# Designing a minibinder for a TRAM domain-containing protein

The target is a TRAM domain-containing protein from Methanosarcinaceae.

Target sequence: MAEVNESDRFECVIVNVFDKGMWKGVVVEEVRSGGRVYFGRTKAEGFNYEPGDSLFIGIRPLAYPMEERTMEVILYDGDDNKLDWTYL

Starting binder sequence: MSEKEKRKRKAQEALLYLYLELMDVIEEENGFEDFPIDFKDPKFIKRYKKVKKKIQEGFNKLIKIINS

Backbone model:
Amino acid sequence: MAEVNESDRFECVIVNVFDKGMWKGVVVEEVRSGGRVYFGRTKAEGFNYEPGDSLFIGIRPLAYPMEERTMEVILYDGDDNKLDWTYL
Amino acid sequence: MSEKEKRKRKAQEALLYLYLELMDVIEEENGFEDFPIDFKDPKFIKRYKKVKKKIQEGFNKLIKIINS
């Protein structure tokens, strides 16, 4: 079993889902801190999540950092599939 | 878990929470609540880059720990 409480995954809850044409915007809230992340690259096709659903976020360094982008925050489903990402 | 792994996890958590605090402050100041206006908005982009640049050294230190 993956690390349940000290893994590199942080539980979040979907706060809002909104349309951007072919894509959905997703706002999630990280459970422990209440902090929010916006994801705007989520393809509308096949995205069946609603506000209140639990997902996960992770943060990792970029293999090839670019100017002003050295890390990414990643949205995962419960099976470790990458649903979306944003840079910092 | 090894001491090295514990340090990496702590740095990763610190980095995530620092990012979340930054986004919360920026969102409040620019009115980005449940419906961010647009991450392509020039005002948001300018503000985000400015704040991130000021704390980039701290981010880089945490990233080095994560990669160690």

Every structure and outcome here is a computed prediction, and none rests on a binding measurement.

## The binder's central loop and helix 1

Q: What does P36F, in the loop between the binder's helices, do to the starting design?

A: The mutant ranks about the same. Neither version is placed reliably on the target, so no contacts explain the result. The start remains the running best.

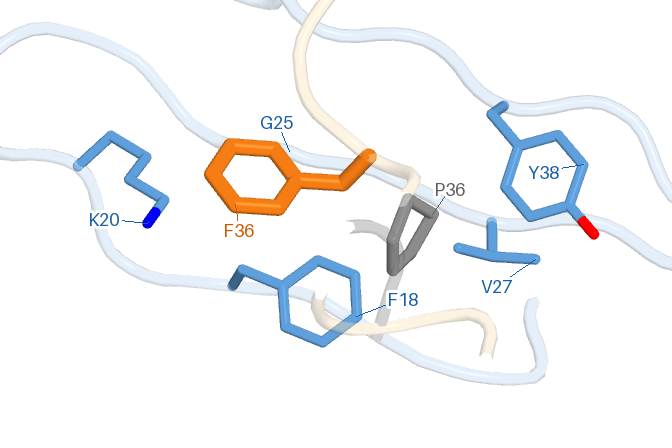
P36F is shown with target F18, K20, G25, V27 and Y38, with the old side chain gray, the new one orange and target residues blue. Here and below, any dashes link polar atoms that lie close in one sampled model; the text goes by what most predictions agree on, which may be fewer bonds.

Q: How does E13R/P36F fare, adding a change in helix 1?

A: It ranks level with the start. The charge at binder position 13 reverses, but the binding mode stays uncertain.

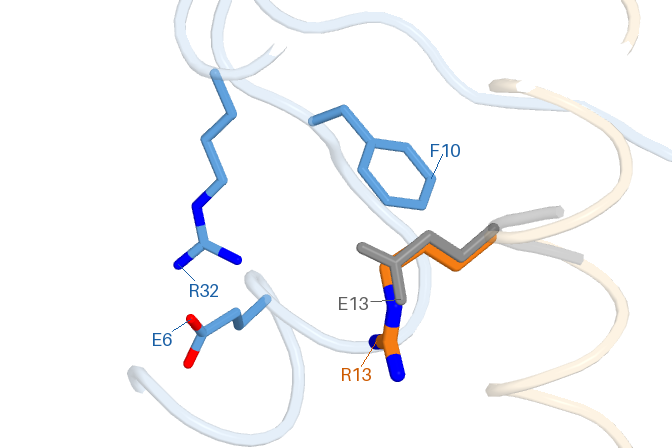
E13R is shown with target E6, F10 and R32.

Q: And E13R alone?

A: Again the rank hardly moves. The arginine by itself does not settle the binder onto a site.

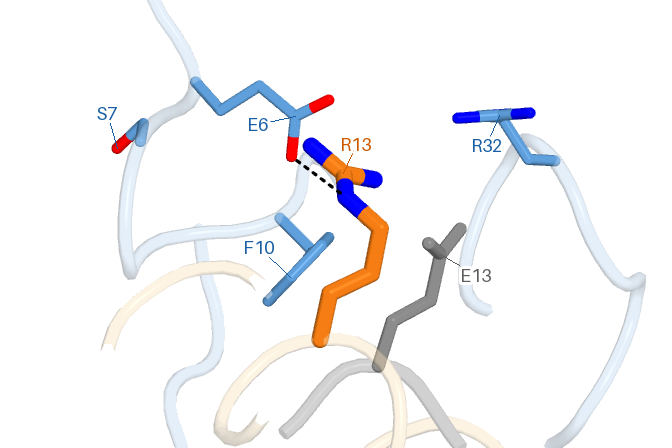
E13R appears beside target E6, S7, F10 and R32.

Q: What follows from L15E/L16P/F35D, in helix 1 and the loop?

A: This mutant ranks lower. There are no dependable contacts to compare, but proline may disrupt the helix, and the two acids replace hydrophobic side chains.

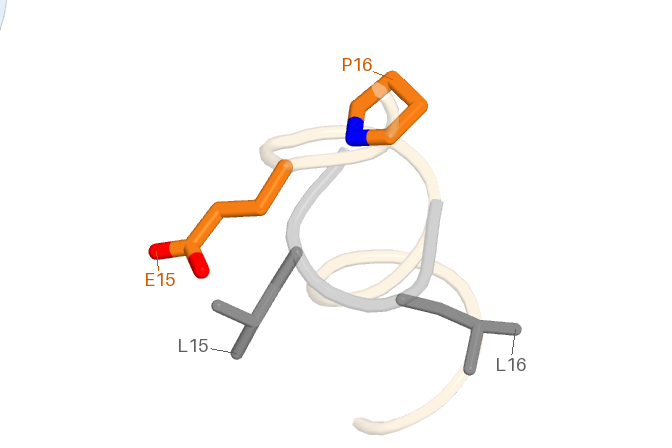
The binder's L16P and L15E are seen close up.

## The binder's two helices

Q: Where does E13G/L16M/Q56R, spanning both helices, rank?

A: About level with the start, which stays the running best. Contacts do emerge: binder M16 rests against target F10, I57, G58 and I59, while G13 grazes target F10 and R56 grazes target E67 and E68. They do not explain why the rank holds still.

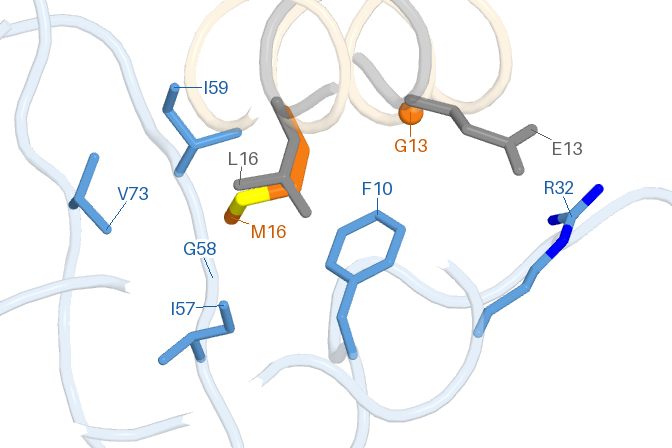
L16M and E13G are shown with target F10, R32, I57, G58, I59 and V73.

Q: What about F59Q in helix 2?

A: It ranks lower. Neither version docks convincingly, so a preference for a nonpolar side chain here is only an inference.

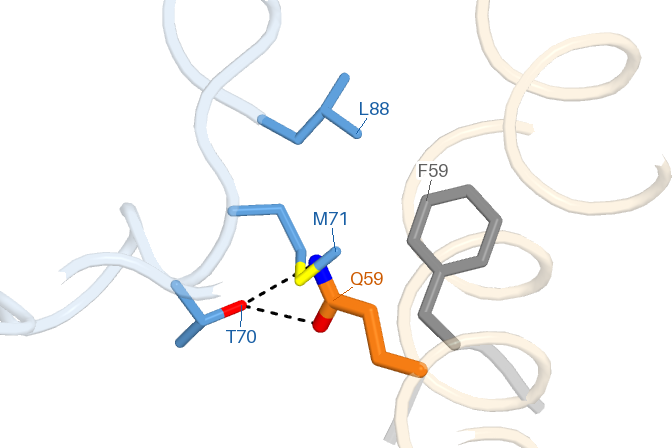
F59Q appears with target T70, M71 and L88.

Q: How does R9S/L20E/D34W, in helix 1 and the loop, compare?

A: The mutant ranks lower than the start. Its placement is still unresolved, and the three effects cannot be separated.

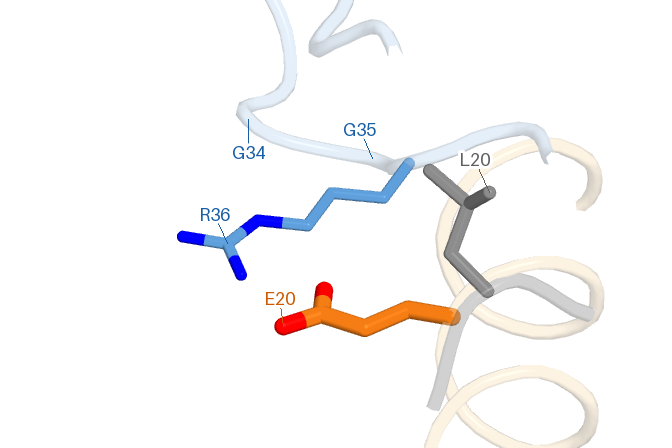
L20E is shown with target G34, G35 and R36.

Q: What happens with E13R/F59V, one change in each helix?

A: It ranks far higher and becomes the running best. The previously unsettled binder now has a defined site. Its R13 lies against target F10 and R32 and forms a salt bridge with target E30, which may offset the like charge of R32. Binder V59 nestles against target P61, T70 and M71.

Since E13R alone makes no difference, F59V is needed for this gain, though it is untested by itself. A compact hydrophobic side chain plausibly suits this patch better than bulky phenylalanine or polar glutamine.

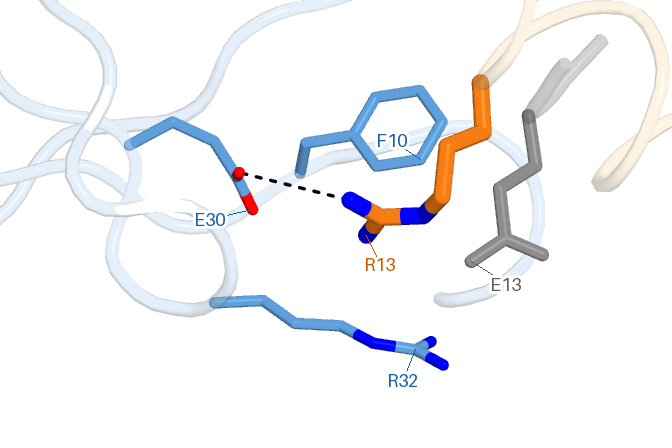
E13R is shown with target F10, E30 and R32.

Q: With E13R/F59V carried forward, what does Y17S/Y19K/I66L do across the helices?

A: The mutant ranks far lower, and its placement becomes uncertain. Beforehand, binder Y17 touches target S33 and I66 touches target P61, while Y19 covers target V37, V73 and L88 and hydrogen-bonds to the backbone of target Y38. A charged lysine on that hydrophobic patch is a plausible cause, but it is not isolated.

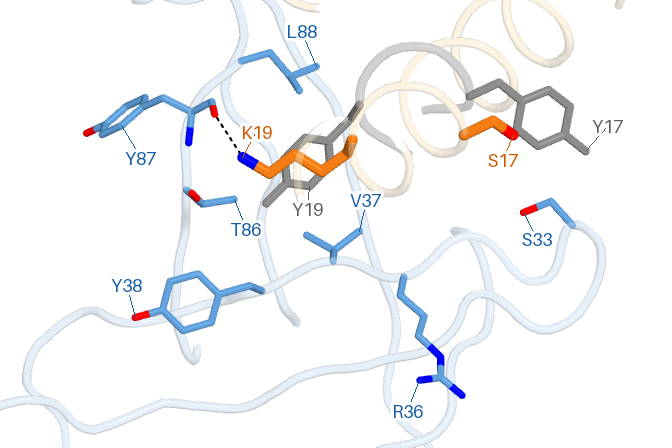
Y19K and Y17S appear with target S33, R36, V37, Y38, T86, Y87 and L88.

Q: How does R9K/L16V/V59I fare, also in the helices?

A: It too ranks far lower, with no dependable docking. In the running best, R9 hydrogen-bonds to the backbone of target S7 and R9 and leans on target S7 and F10. Binder L16 meets target F10, E30 and I59, and V59 occupies the patch around target P61. Each change preserves chemical class, suggesting that exact shape or hydrogen bonding matters at one or more of these positions.

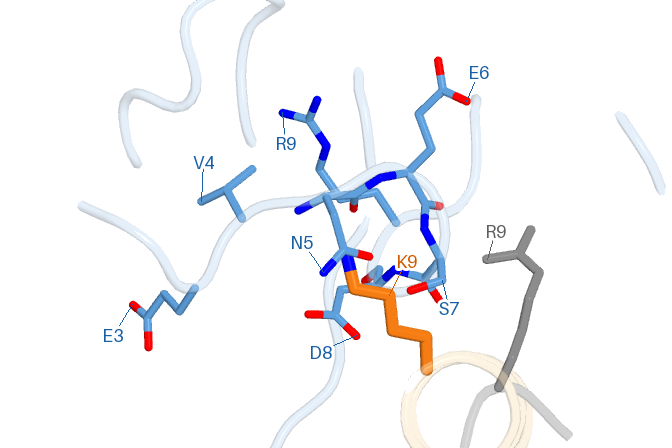
R9K is shown with the target stretch from E3 to R9.

## The binder's loops and helix 1

Q: What is the effect of F35P in the central loop?

A: The mutant ranks lower. Binder F35 lies against target W23 and Y38, whereas with proline the complex is no longer well defined. Lost aromatic contact or a more constrained backbone could be responsible in this sequence.

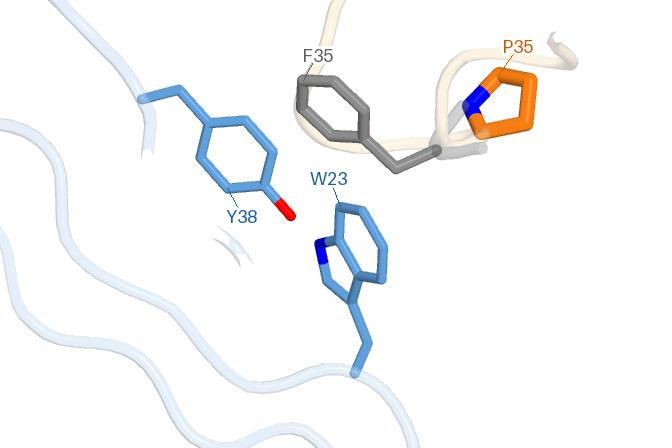
F35P appears with target W23 and Y38.

Q: And S2T, near the binder's N-terminus?

A: The rank is essentially unchanged, and S2 stays. Neither serine nor threonine keeps a lasting contact with the target.

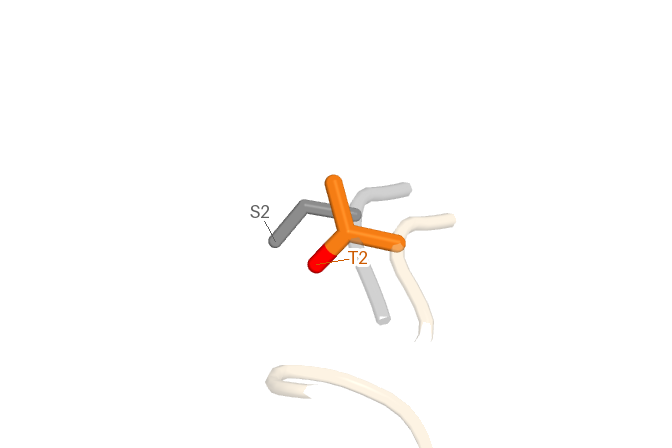
The binder's S2T is seen close up.

Q: Where does R9F/M23D, both in helix 1, land?

A: Far lower, without a reliable placement. Phenylalanine cannot reproduce the side-chain hydrogen bonds from binder R9 to the target backbone. Binder M23 has no persistent target contact, but aspartate adds a charge and tends to weaken helices. Either change could contribute.

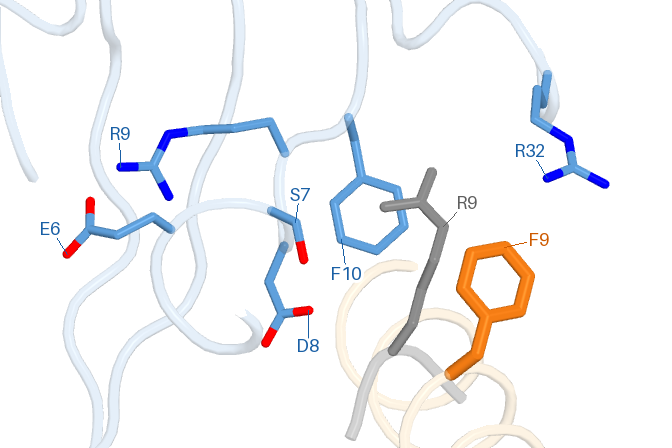
R9F is shown with target E6, S7, D8, R9, F10 and R32.

Q: What does M23L do in the same helix?

A: It ranks higher and gives the next running best. Leucine rests on target V37, where methionine has no steady partner. Its less flexible hydrophobic side chain probably settles there more readily. The gain comes even though binder Y19 loses its hydrogen bond to the backbone of target Y38.

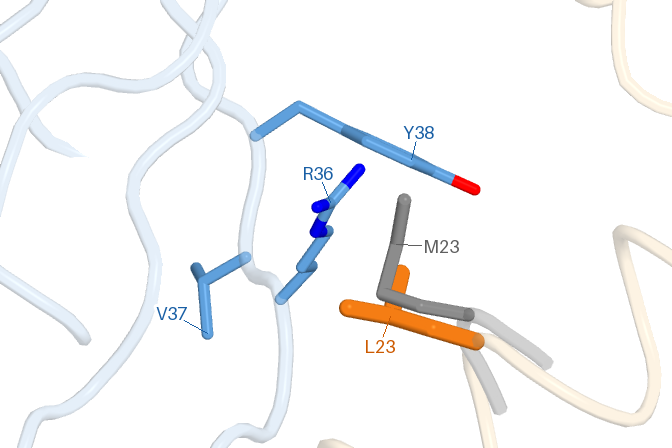
M23L appears with target R36, V37 and Y38.

Q: With M23L kept, how does the loop change P36F fare?

A: It ranks about the same and is not kept. Neither side chain engages the target consistently. Elsewhere, binder R9 loses both its packing against target S7 and its closeness to the like-charged target R32.

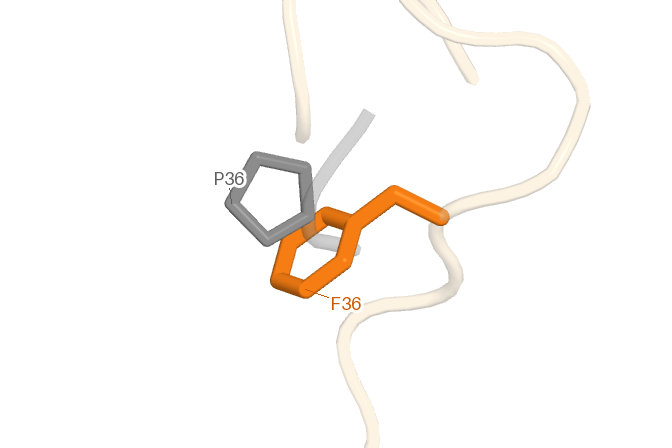
The binder's P36F is seen close up.

Q: What about D34E/F35P/P36F, all in that loop?

A: The mutant ranks level, leaving the running best in place. Binder positions 34 and 36 have no lasting target contact before or after, and P35 only brushes target Y38, where F35 sits firmly. These contacts do not explain why proline is tolerated this time.

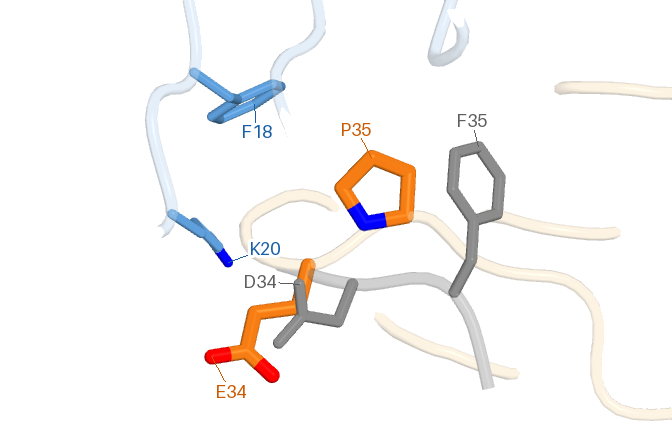
F35P and D34E are shown with target F18 and K20.

Q: How does L20I/F35P/I45S, in helix 1 and the loop, compare?

A: This mutant ranks higher, and all three changes enter the running best. Binder I20 keeps leucine's contact with target G35 and adds V37. Binder P35 meets target F18 as well as Y38, while position 45 has no steady contact either way. Elsewhere, binder L16 gains target I57, D34 comes against target K20, and binder R9 is no longer close to target R32.

Broader hydrophobic contact may explain the gain, but no single change can be credited. The mixed results with F35P suggest that its effect depends on the surrounding sequence.

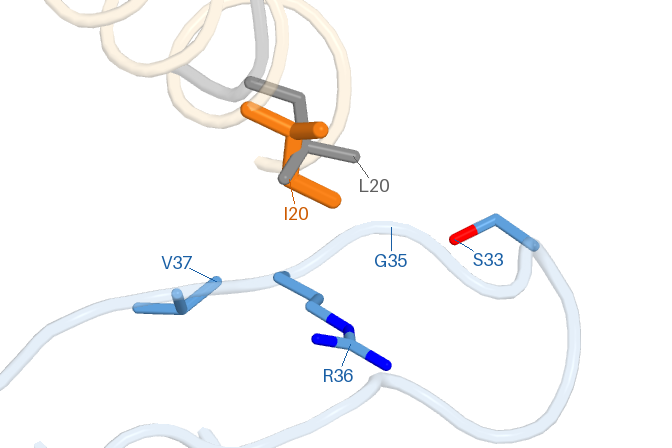
L20I appears with target S33, G35, R36 and V37.

Q: What follows from D34E/I37G in the loop?

A: The rank stays about the same, so neither change is kept. Binder D34 has packing and a salt bridge with target K20, both of which E34 lacks, and position 37 stays without a regular partner. Binder L22 and I55 gain contact with target L88, which may compensate, or the salt bridge may simply contribute little.

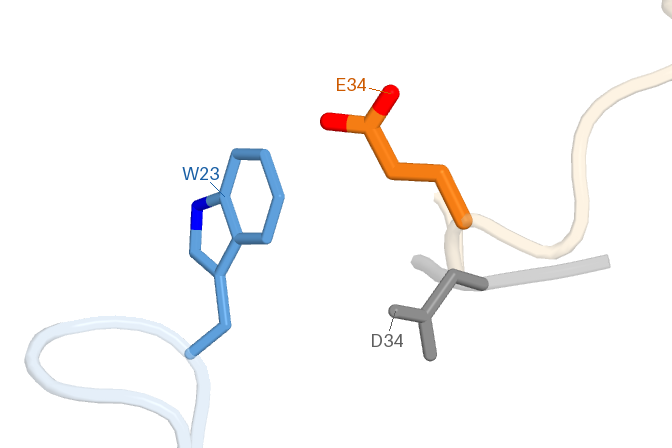
D34E is shown with target W23.

## The whole interface

The overall best design carries E13R/L20I/M23L/F35P/I45S/F59V. It ranks far higher than the start, and its interface is predicted with confidence.

Final binder sequence: MSEKEKRKRKAQRALLYLYIELLDVIEEENGFEDPPIDFKDPKFSKRYKKVKKKIQEGVNKLIKIINS

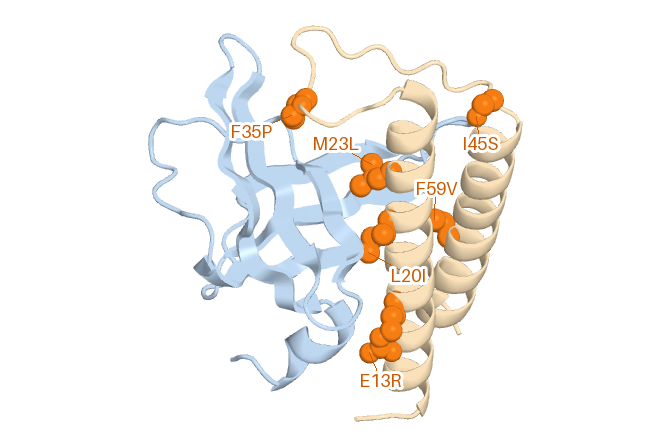
The final complex is shown with the target pale blue, the binder pale orange and side chains that differ from the start as orange spheres.

The predictions favor a hydrophobic face on helix 1, laid across the target's strands. Binder L15 and L16 together cover target F10, I57, I59 and M71. Binder Y19, I20 and L23 converge on target V37, with the tyrosine also reaching target V73 and L88. Leucine over methionine at position 23 is a directly isolated preference. On helix 2, the favored residue at position 59 is a compact valine, in combination with R13 on helix 1, while binder L62, I63 and I66 gather around target P61.

Polar contacts border this core. Binder R9 and Q12 hydrogen-bond to the target backbone, and K8 pairs with target D8. Binder R13 lies on target F10 and R32, although its earlier salt bridge is not seen in the final model. In the loop, nonpolar P35 and F39 meet the target aromatics F18, Y38 and W23, whereas changes at binder positions 36 and 37 show little effect.

The predictions disfavor glutamine at binder position 59. On the weaker evidence of combined changes, they also disfavor charges on the hydrophobic face, proline within helix 1 and replacing binder R9. Even conservative changes, made together at positions 9, 16 and 59, can undo the modelled interface.